A nanobody against a putative gamma-glutamylcyclotransferase

The nanobody covers a patchwork of helices, strands and loops on a putative gamma-glutamylcyclotransferase from Acetobacteraceae, where tyrosines and prolines lie among charged side chains. All structures, and all judgments of whether an edit strengthens, weakens or preserves binding, are computed rather than measured.

Target sequence: MLLFLYGTLLDPRVLVRQSGEPALPRRLRPARLPGYARVALRGTPYPTLVARPGTVTEGALLRAGSAAYARLAAYEGADYRLVPVRVQTGRGPMRARAWMAPRWRTG

Starting nanobody: QLQLVETGGGLVKPGGSLRLSCVVSGFTLSDYFMAWVRQAPGKELEWVSDIIPSIGRKYYADSVKGRFTISTDNAKNTLYLQMSSLKPEDTAVYYCARPDDNKNRGSAYWGQGTQVTVSS

Folding the sequences together gives this model.
Amino acid sequence: MLLFLYGTLLDPRVLVRQSGEPALPRRLRPARLPGYARVALRGTPYPTLVARPGTVTEGALLRAGSAAYARLAAYEGADYRLVPVRVQTGRGPMRARAWMAPRWRTG
Amino acid sequence: QLQLVETGGGLVKPGGSLRLSCVVSGFTLSDYFMAWVRQAPGKELEWVSDIIPSIGRKYYADSVKGRFTISTDNAKNTLYLQMSSLKPEDTAVYYCARPDDNKNRGSAYWGQGTQVTVSS
Repeated sequence: MLLFLYGTLLDPRVLVRQSGEPALPRRLRPARLPGYARVALRGTPYPTLVARPGTVTEGALLRAGSAAYARLAAYEGADYRLVPVRVQTGRGPMRARAWMAPRWRTG
Repeated sequence: QLQLVETGGGLVKPGGSLRLSCVVSGFTLSDYFMAWVRQAPGKELEWVSDIIPSIGRKYYADSVKGRFTISTDNAKNTLYLQMSSLKPEDTAVYYCARPDDNKNRGSAYWGQGTQVTVSS
């Protein structure tokens, strides 16, 4: 599973704790997501993404195995769903998925 | 016991500068994702900036990019927001926050907030 990370999982300690895999932070690769802006999930300091033409969100790509993905999905919880996205990398565009809250939960 | 205390707000004219401080206690700042969030009168919370201090990665809302700088002083356990080229639309209560590791519980730790007023 190729994931675009833009929030708390970019913290290497959170990523290790929630994935159970100490090596994952070293596998993060820079990526940019055009057409989305980081905003607050309503009433919280947690980020989410909303579609917004003309904006770019910077983050990282992570290729997660099935066990790490399952644990990361549990951490993200029911407030976030995986949404297909197209990201830009130093090697060109790639398809990935990003956890996003429903737009009505944003601000 | 966890505490976050914001200071440095005040009244400033458009184009001016302020530095907000958030002194944390009960945890080591450099171990956690930290954020600045603001709330203008009558509006929802707006994320401003965040930092992952252990790797120095910083993010900014488009509305403040190029004008605000987030930083830390790990020796003082203090998070900063340097604000410059302030505009009336930056008027808000500014909060520092530490999101909880467990999103499913919805918990985060907040400061009391500091008022920033940008007015002629």

Numbering runs sequentially along each chain, without an antibody scheme. Initially, CDR1 and CDR2 cover the target's Gly7 to Arg13 stretch, the framework leans on its Arg38 to Pro45 segment, and CDR3 gathers around its Tyr46. Each design edits the nanobody and is compared with the parent sequence, the best so far.

1. If F33N and I52H are introduced, the predicted verdict is severely impaired binding. In the parent sequence, CDR1's Phe33 rests on target Gly7 and Thr8 and makes a backbone hydrogen bond to Asp11, while CDR2's Ile52 lies against target Leu10 and Asp11. Polar replacements may undo this packing, but the design yields no reliable pose.

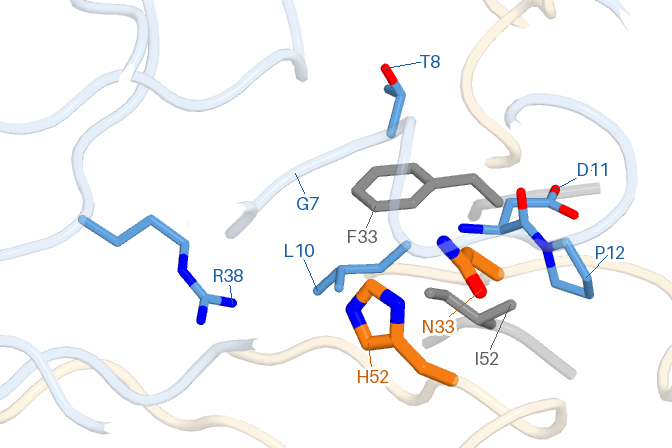
F33N and I52H near target Thr8, Leu10 and Asp11, with old side chains gray, new ones orange and target residues blue. Throughout, dashed lines are the polar contacts of just the one model drawn; some don't hold up in repeat predictions, and the text doesn't count them.

2. The I55T and D100Y edits are predicted to compromise affinity. Ile55 in CDR2 normally sits against target Pro12, and Asp100 in CDR3 makes a backbone hydrogen bond to target Tyr46. The design cannot be placed with confidence, leaving lost nonpolar contact and added bulk both plausible causes.

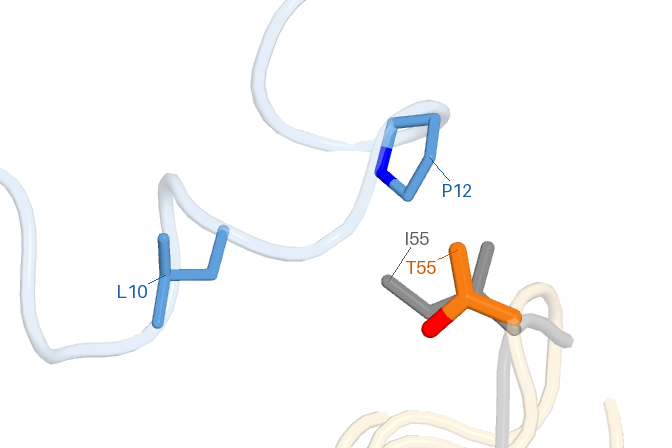
I55T beside target Leu10 and Pro12.

3. With S30R and N102I, the binder is expected to bind about as tightly, and neither edit is kept. Position 30 in CDR1 makes no lasting contact either way. In CDR3, Asn102 grazes target Tyr46, and isoleucine only grazes Tyr46 and Tyr75. Binder Phe33 loses its backbone bond to target Asp11 without evident net cost.

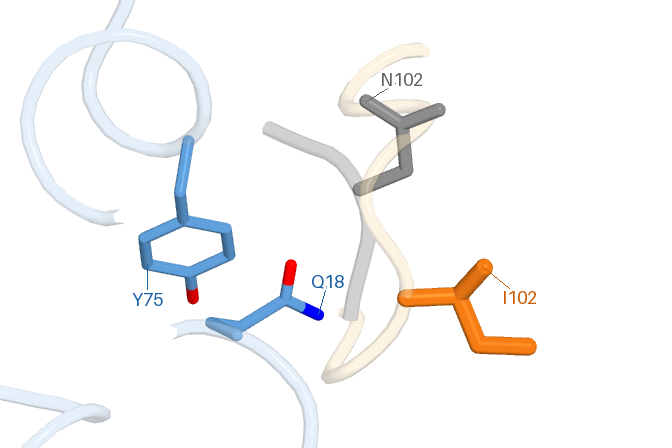
N102I with target Gln18 and Tyr75.

4. As a result of D31Y and A97Q, predicted affinity decreases sharply. CDR1's Asp31 had rested against target Arg13, and Ala97, at the base of CDR3, against target Pro45. Tyrosine removes a complementary charge and glutamine may crowd the proline, though there is no dependable pose to check.

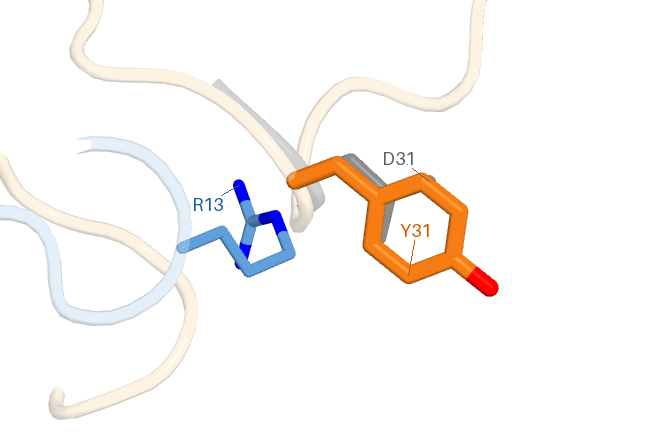
D31Y near target Arg13, with the variant laid onto the earlier design's pose.

5. Under Y32H and N104E, computed affinity goes up, and this design becomes the parent sequence. Both positions are peripheral. In CDR1, Tyr32 brushes target Asp11, and histidine also brushes Arg13. In CDR3, position 104 shifts its faint contacts from target Ala74, Tyr75 and Gly77 to Tyr75, Gly77 and Asp79. Framework Glu44 gains a salt bridge to target Arg42, which may contribute, but the edited residues' own contacts explain little.

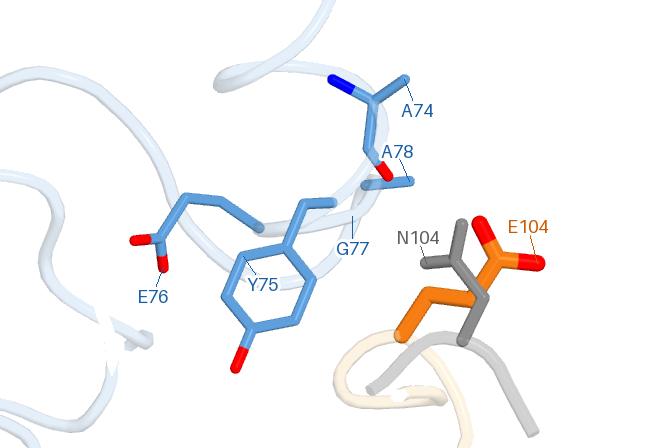
N104E beside target Ala74, Tyr75 and Gly77.

6. For H32Y with N102P, modelled binding shows a loss relative to the parent sequence. His32 only skims target Asp11 and Arg13, as Asn102 does target Tyr46, and no trustworthy pose emerges after the edits. The reversion could surrender the previous gain, or proline could restrict the CDR3 backbone.

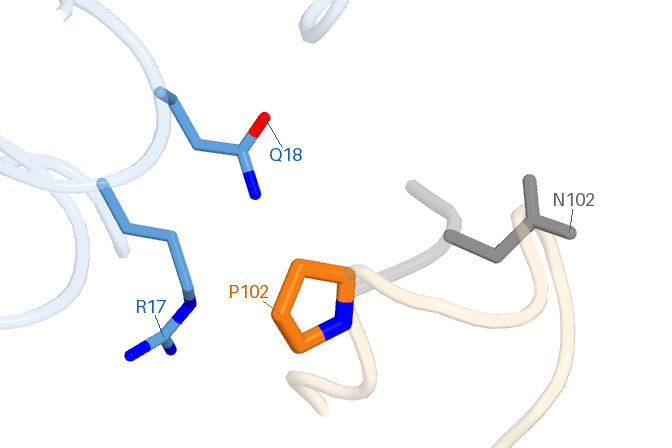
N102P near target Arg17 and Gln18, with the variant laid onto the earlier design's pose.

7. If N102D and S107I are introduced, binding is predicted to suffer greatly. Asn102 lies lightly against target Tyr46, while Ser107, also in CDR3, makes a backbone hydrogen bond to it. A new charge or a bulkier side chain might disturb the loop there, but the design's placement is uncertain.

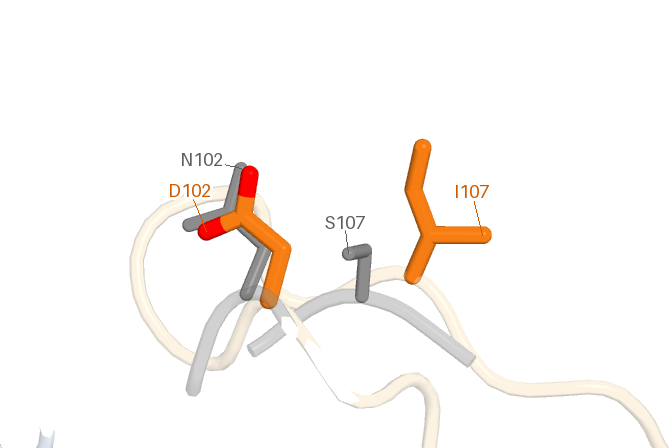
S107I and N102D, with no target residue close enough to be drawn.

8. The N102D and G106T edits compromise predicted affinity. Asp102 trades a glancing contact with target Tyr46 for a backbone hydrogen bond to Gln18, and Thr106 loses glycine's light touch on target Thr44, Pro45 and Tyr46. CDR3 appears to rearrange: Lys103 gives up packing against target Tyr46 and Tyr75, along with its salt bridge to Glu76. Binder Arg105 moves onto those tyrosines and binder Asp101 onto target Val14, apparently without compensating.

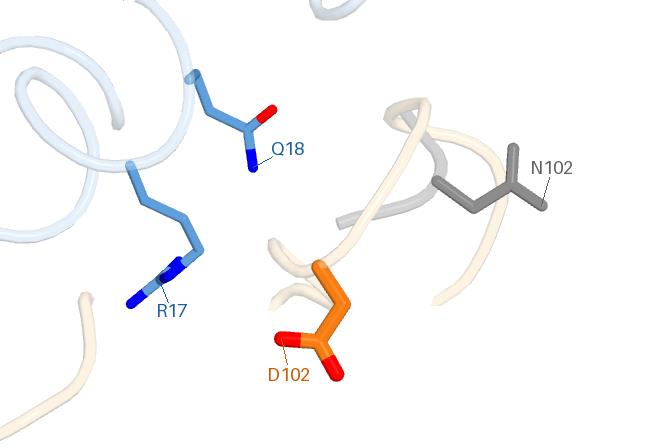
N102D near target Arg17 and Gln18, with the old binder laid onto the new pose.

9. With P99M and D101E, both in CDR3, the binder is expected to bind less tightly. Met99 keeps proline's contacts with target Thr8, Pro45 and Tyr46 and adds Pro47. Glu101 retains aspartate's salt bridge to target Arg17, packs against it, and adds a backbone hydrogen bond to target Tyr75. However, binder Ser107 loses its backbone bond to target Tyr46, suggesting that the loop's seating matters more than extra contacts.

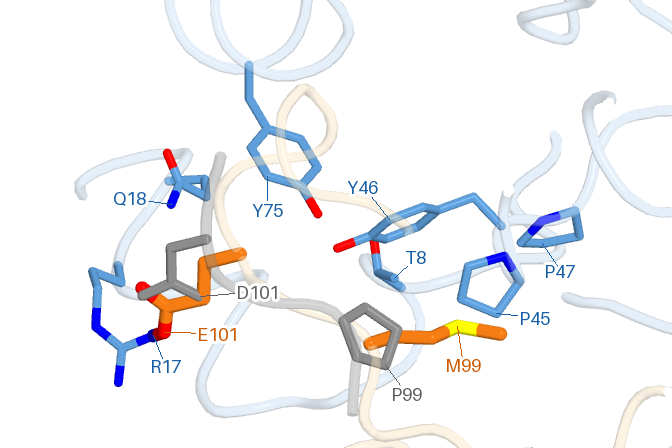
D101E and P99M among target Arg17, Pro45, Tyr46 and Tyr75.

10. As a result of D101F and G106Y, predicted affinity increases greatly, and both edits are carried forward. Phe101 abandons the salt bridge to target Arg17, settles against Thr8, Val14 and Tyr75, and makes a backbone hydrogen bond to Tyr46. Where glycine hardly reached the target, Tyr106 lies against its Leu41, Thr44, Tyr46, Asp79 and Tyr80 and hydrogen-bonds to Asp79. Binder Asp100 and Asn102 gain hydrogen bonds to target Tyr46, although binder Ala97 leaves target Pro45. The rings plausibly cover nonpolar surface and brace CDR3, but their contributions cannot be separated here.

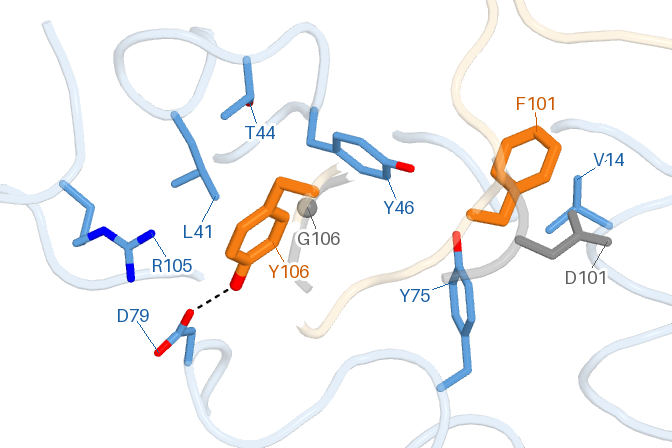
G106Y and D101F among target Val14, Leu41, Tyr46, Tyr75 and Asp79.

11. Under D31W and F101M, computed affinity goes down steeply. The edits replace the aspartate against target Arg13 and the ring against target Thr8, Val14 and Tyr75. Flexible methionine may be a poor substitute for a flat ring, or tryptophan may be too large; no convincing pose is available to decide.

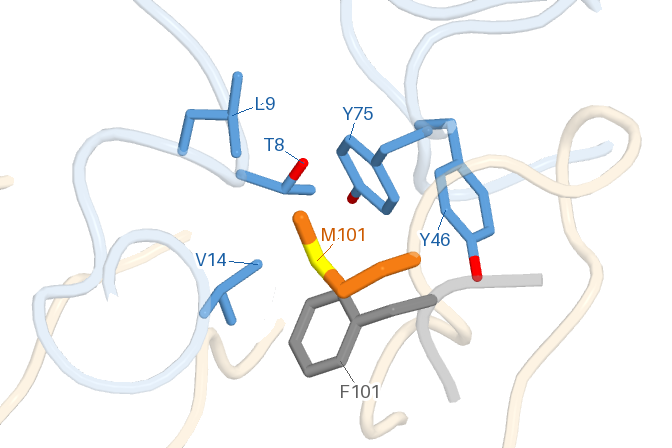
F101M near target Thr8, Val14 and Tyr75, with the variant laid onto the earlier design's pose.

12. For F101D with S107T, the predicted result is a loss of binding relative to the parent sequence. Asp101 returns to its salt bridge with target Arg17, giving up the ring's packing and the backbone bond to target Tyr46. Thr107 preserves serine's backbone bond to that tyrosine, and binder Ala97 regains target Pro45. The missing ring seems the likelier cause, though it is not isolated.

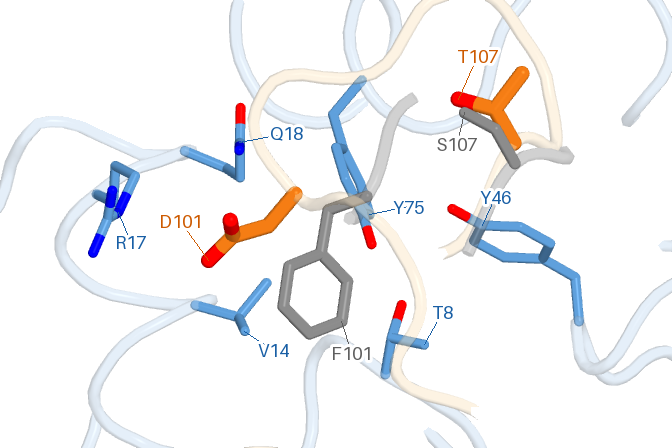
F101D and S107T with target Val14, Arg17, Tyr46 and Tyr75.

13. If N102D and S107I are introduced into the current parent sequence, the computed verdict is a large impairment. Ile107 keeps the backbone bond to target Tyr46, but Asp102 disengages, and binder Asp100 and Phe101 also lose hydrogen bonds to that tyrosine. These neighboring bonds seem to depend on a shared loop conformation.

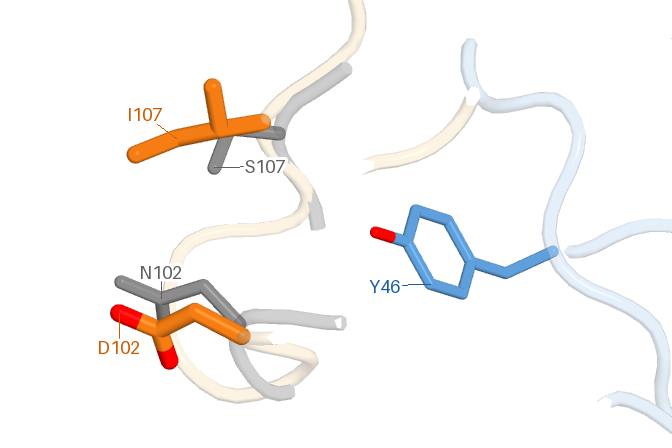
N102D and S107I around target Tyr46.

14. The H32Y and Y106G edits are predicted to compromise affinity severely. Position 32 grazes target Asp11 either way, whereas Gly106 loses tyrosine's broad packing and its bond to target Asp79. Binder Asp100, Phe101 and Asn102 all lose hydrogen bonds to target Tyr46, and new packing by binder Trp47, Ala97 and Arg105 does not rescue the design. This fits a bracing role for Tyr106, although losing His32 may also count.

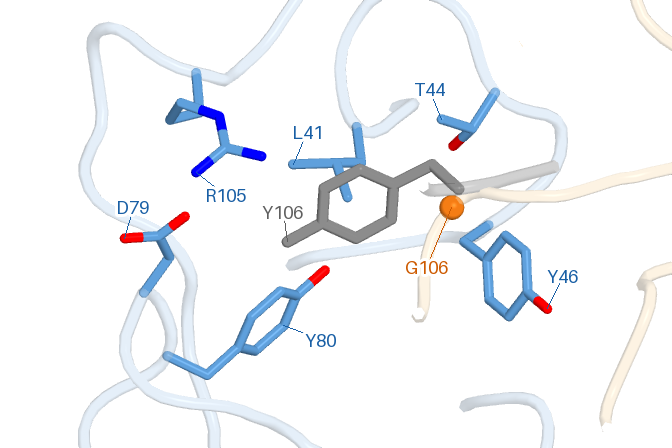
Y106G beside target Leu41, Thr44, Tyr46, Asp79 and Tyr80.

15. With P99F and F101E, the binder is expected to bind far less tightly. In the parent sequence, Pro99 fits against target Pro45 and Tyr46, and Phe101 against target Thr8, Val14 and Tyr75. The new complex is too uncertain to read, but bulk at 99 and charge at 101 could each spoil that fit.

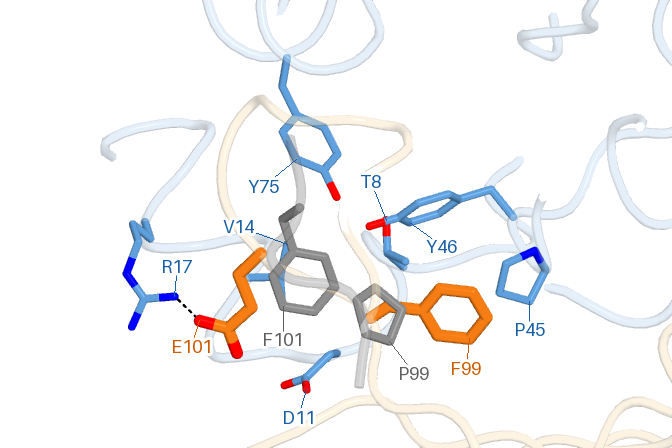
F101E and P99F among target Thr8, Val14, Pro45 and Tyr46.

16. As a result of F33Q and N102V, modelled affinity decreases sharply. Phe33 had been resting on target Thr8 and Pro47 with a backbone bond to Asp11, and Asn102 had a backbone bond to target Tyr46. No reliable pose results. Losing the ring is a reasonable suspect, but valine could also unsettle CDR3.

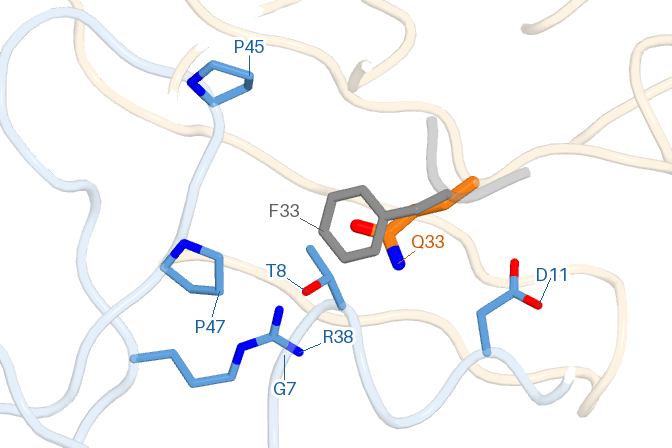
F33Q near target Thr8, Asp11 and Pro47.

17. Under P99Y and S107W, predicted affinity goes down a long way. Large aromatics replace the proline against target Pro45 and Tyr46 and the serine whose backbone bond also reaches Tyr46. There may be too little room for them, though the design cannot be positioned confidently.

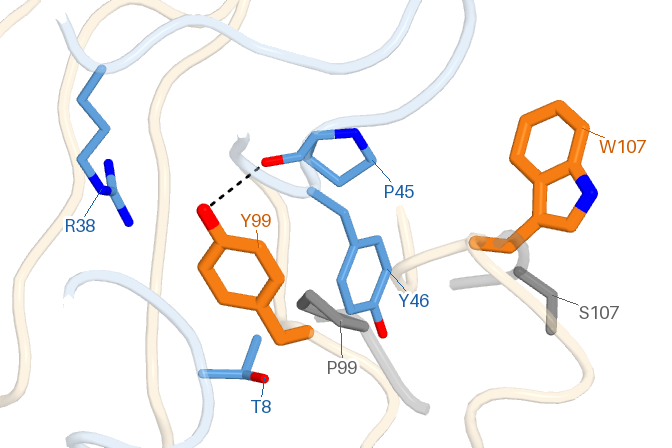
P99Y and S107W near target Thr8, Pro45 and Tyr46.

18. For Y106T with S107I, computed binding shows a heavy loss relative to the parent sequence. Thr106 makes no stable contact where tyrosine spanned target Leu41, Tyr46 and Tyr80. Ile107 retains its backbone bond to target Tyr46, but binder Asp100, Phe101 and Asn102 lose hydrogen bonds there. Either edit could be responsible, since designs 13 and 14 show similar losses.

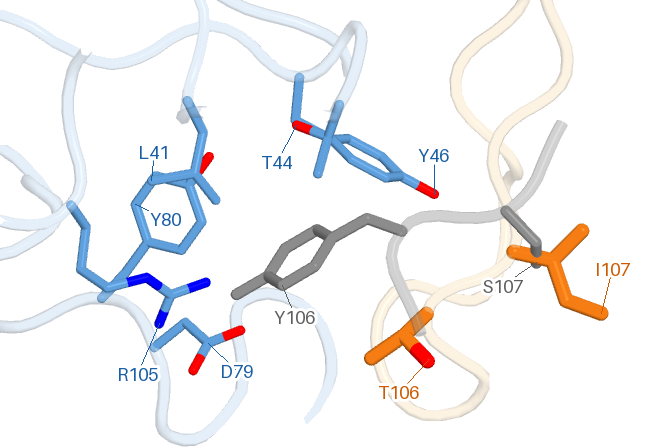
Y106T and S107I with target Leu41, Tyr46, Asp79 and Tyr80.

19. If D31Q and F101N are introduced, binding is predicted to be strongly impaired. Gln31 stays against target Arg13 and adds a hydrogen bond to it. Asn101 keeps contact with target Val14 and the backbone bond to Tyr46, but no longer packs against Thr8 or Tyr75. Reduced packing probably contributes, as may the charge lost at binder position 31.

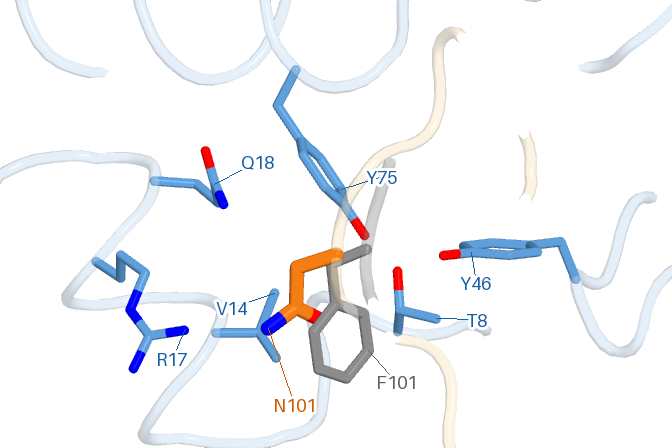
F101N among target Thr8, Val14, Tyr46 and Tyr75.

The best overall is design 10, which carries Y32H, N104E, D101F and G106Y. It is predicted to bind far better than the starting nanobody, and its interface is modelled with confidence.

Final nanobody: QLQLVETGGGLVKPGGSLRLSCVVSGFTLSDHFMAWVRQAPGKELEWVSDIIPSIGRKYYADSVKGRFTISTDNAKNTLYLQMSSLKPEDTAVYYCARPDFNKERYSAYWGQGTQVTVSS

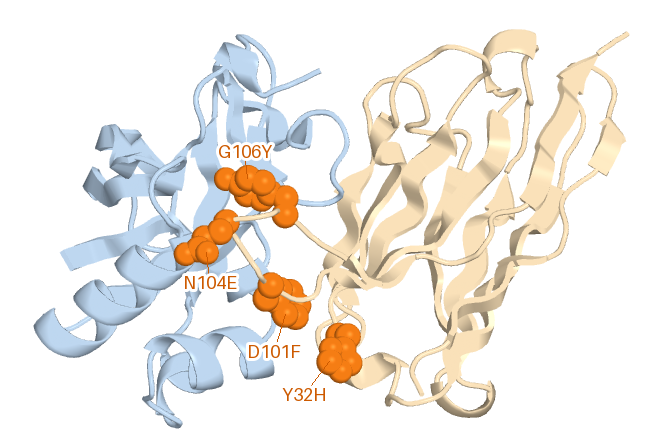
The whole final complex, with the target pale blue, the binder pale orange and side chains that differ from the start as orange spheres.

The predictions favor a CDR3 that surrounds target Tyr46 with hydrogen bonds and sets aromatic rings on the surfaces nearby: Phe101 against target Thr8, Val14 and Tyr75, and Tyr106 against target Leu41 and Tyr80, with a hydrogen bond to Asp79. In the rest of the loop they favor compact Pro99 and Ser107, polar Asp100 and Asn102, and a positive Lys103 opposite target Glu76.

Outside CDR3, they favor keeping the binder's nonpolar Phe33, Ile52 and Ile55 over the target's Thr8 to Pro12 stretch. Acidic binder residues suit the target's arginines, with Asp31 beside Arg13 and with Glu44, Asp50 and Asp62 bridging to Arg42, Arg38 and Arg52 respectively, although those bridging positions are never edited. Binder His32 and Glu104 are favored as a pair.

The predictions argue against removing the binder's rings at 33, 101 or 106, enlarging 99 or 107, or placing aspartate at 102. Because every edit comes with a partner, these preferences for individual positions remain inferences.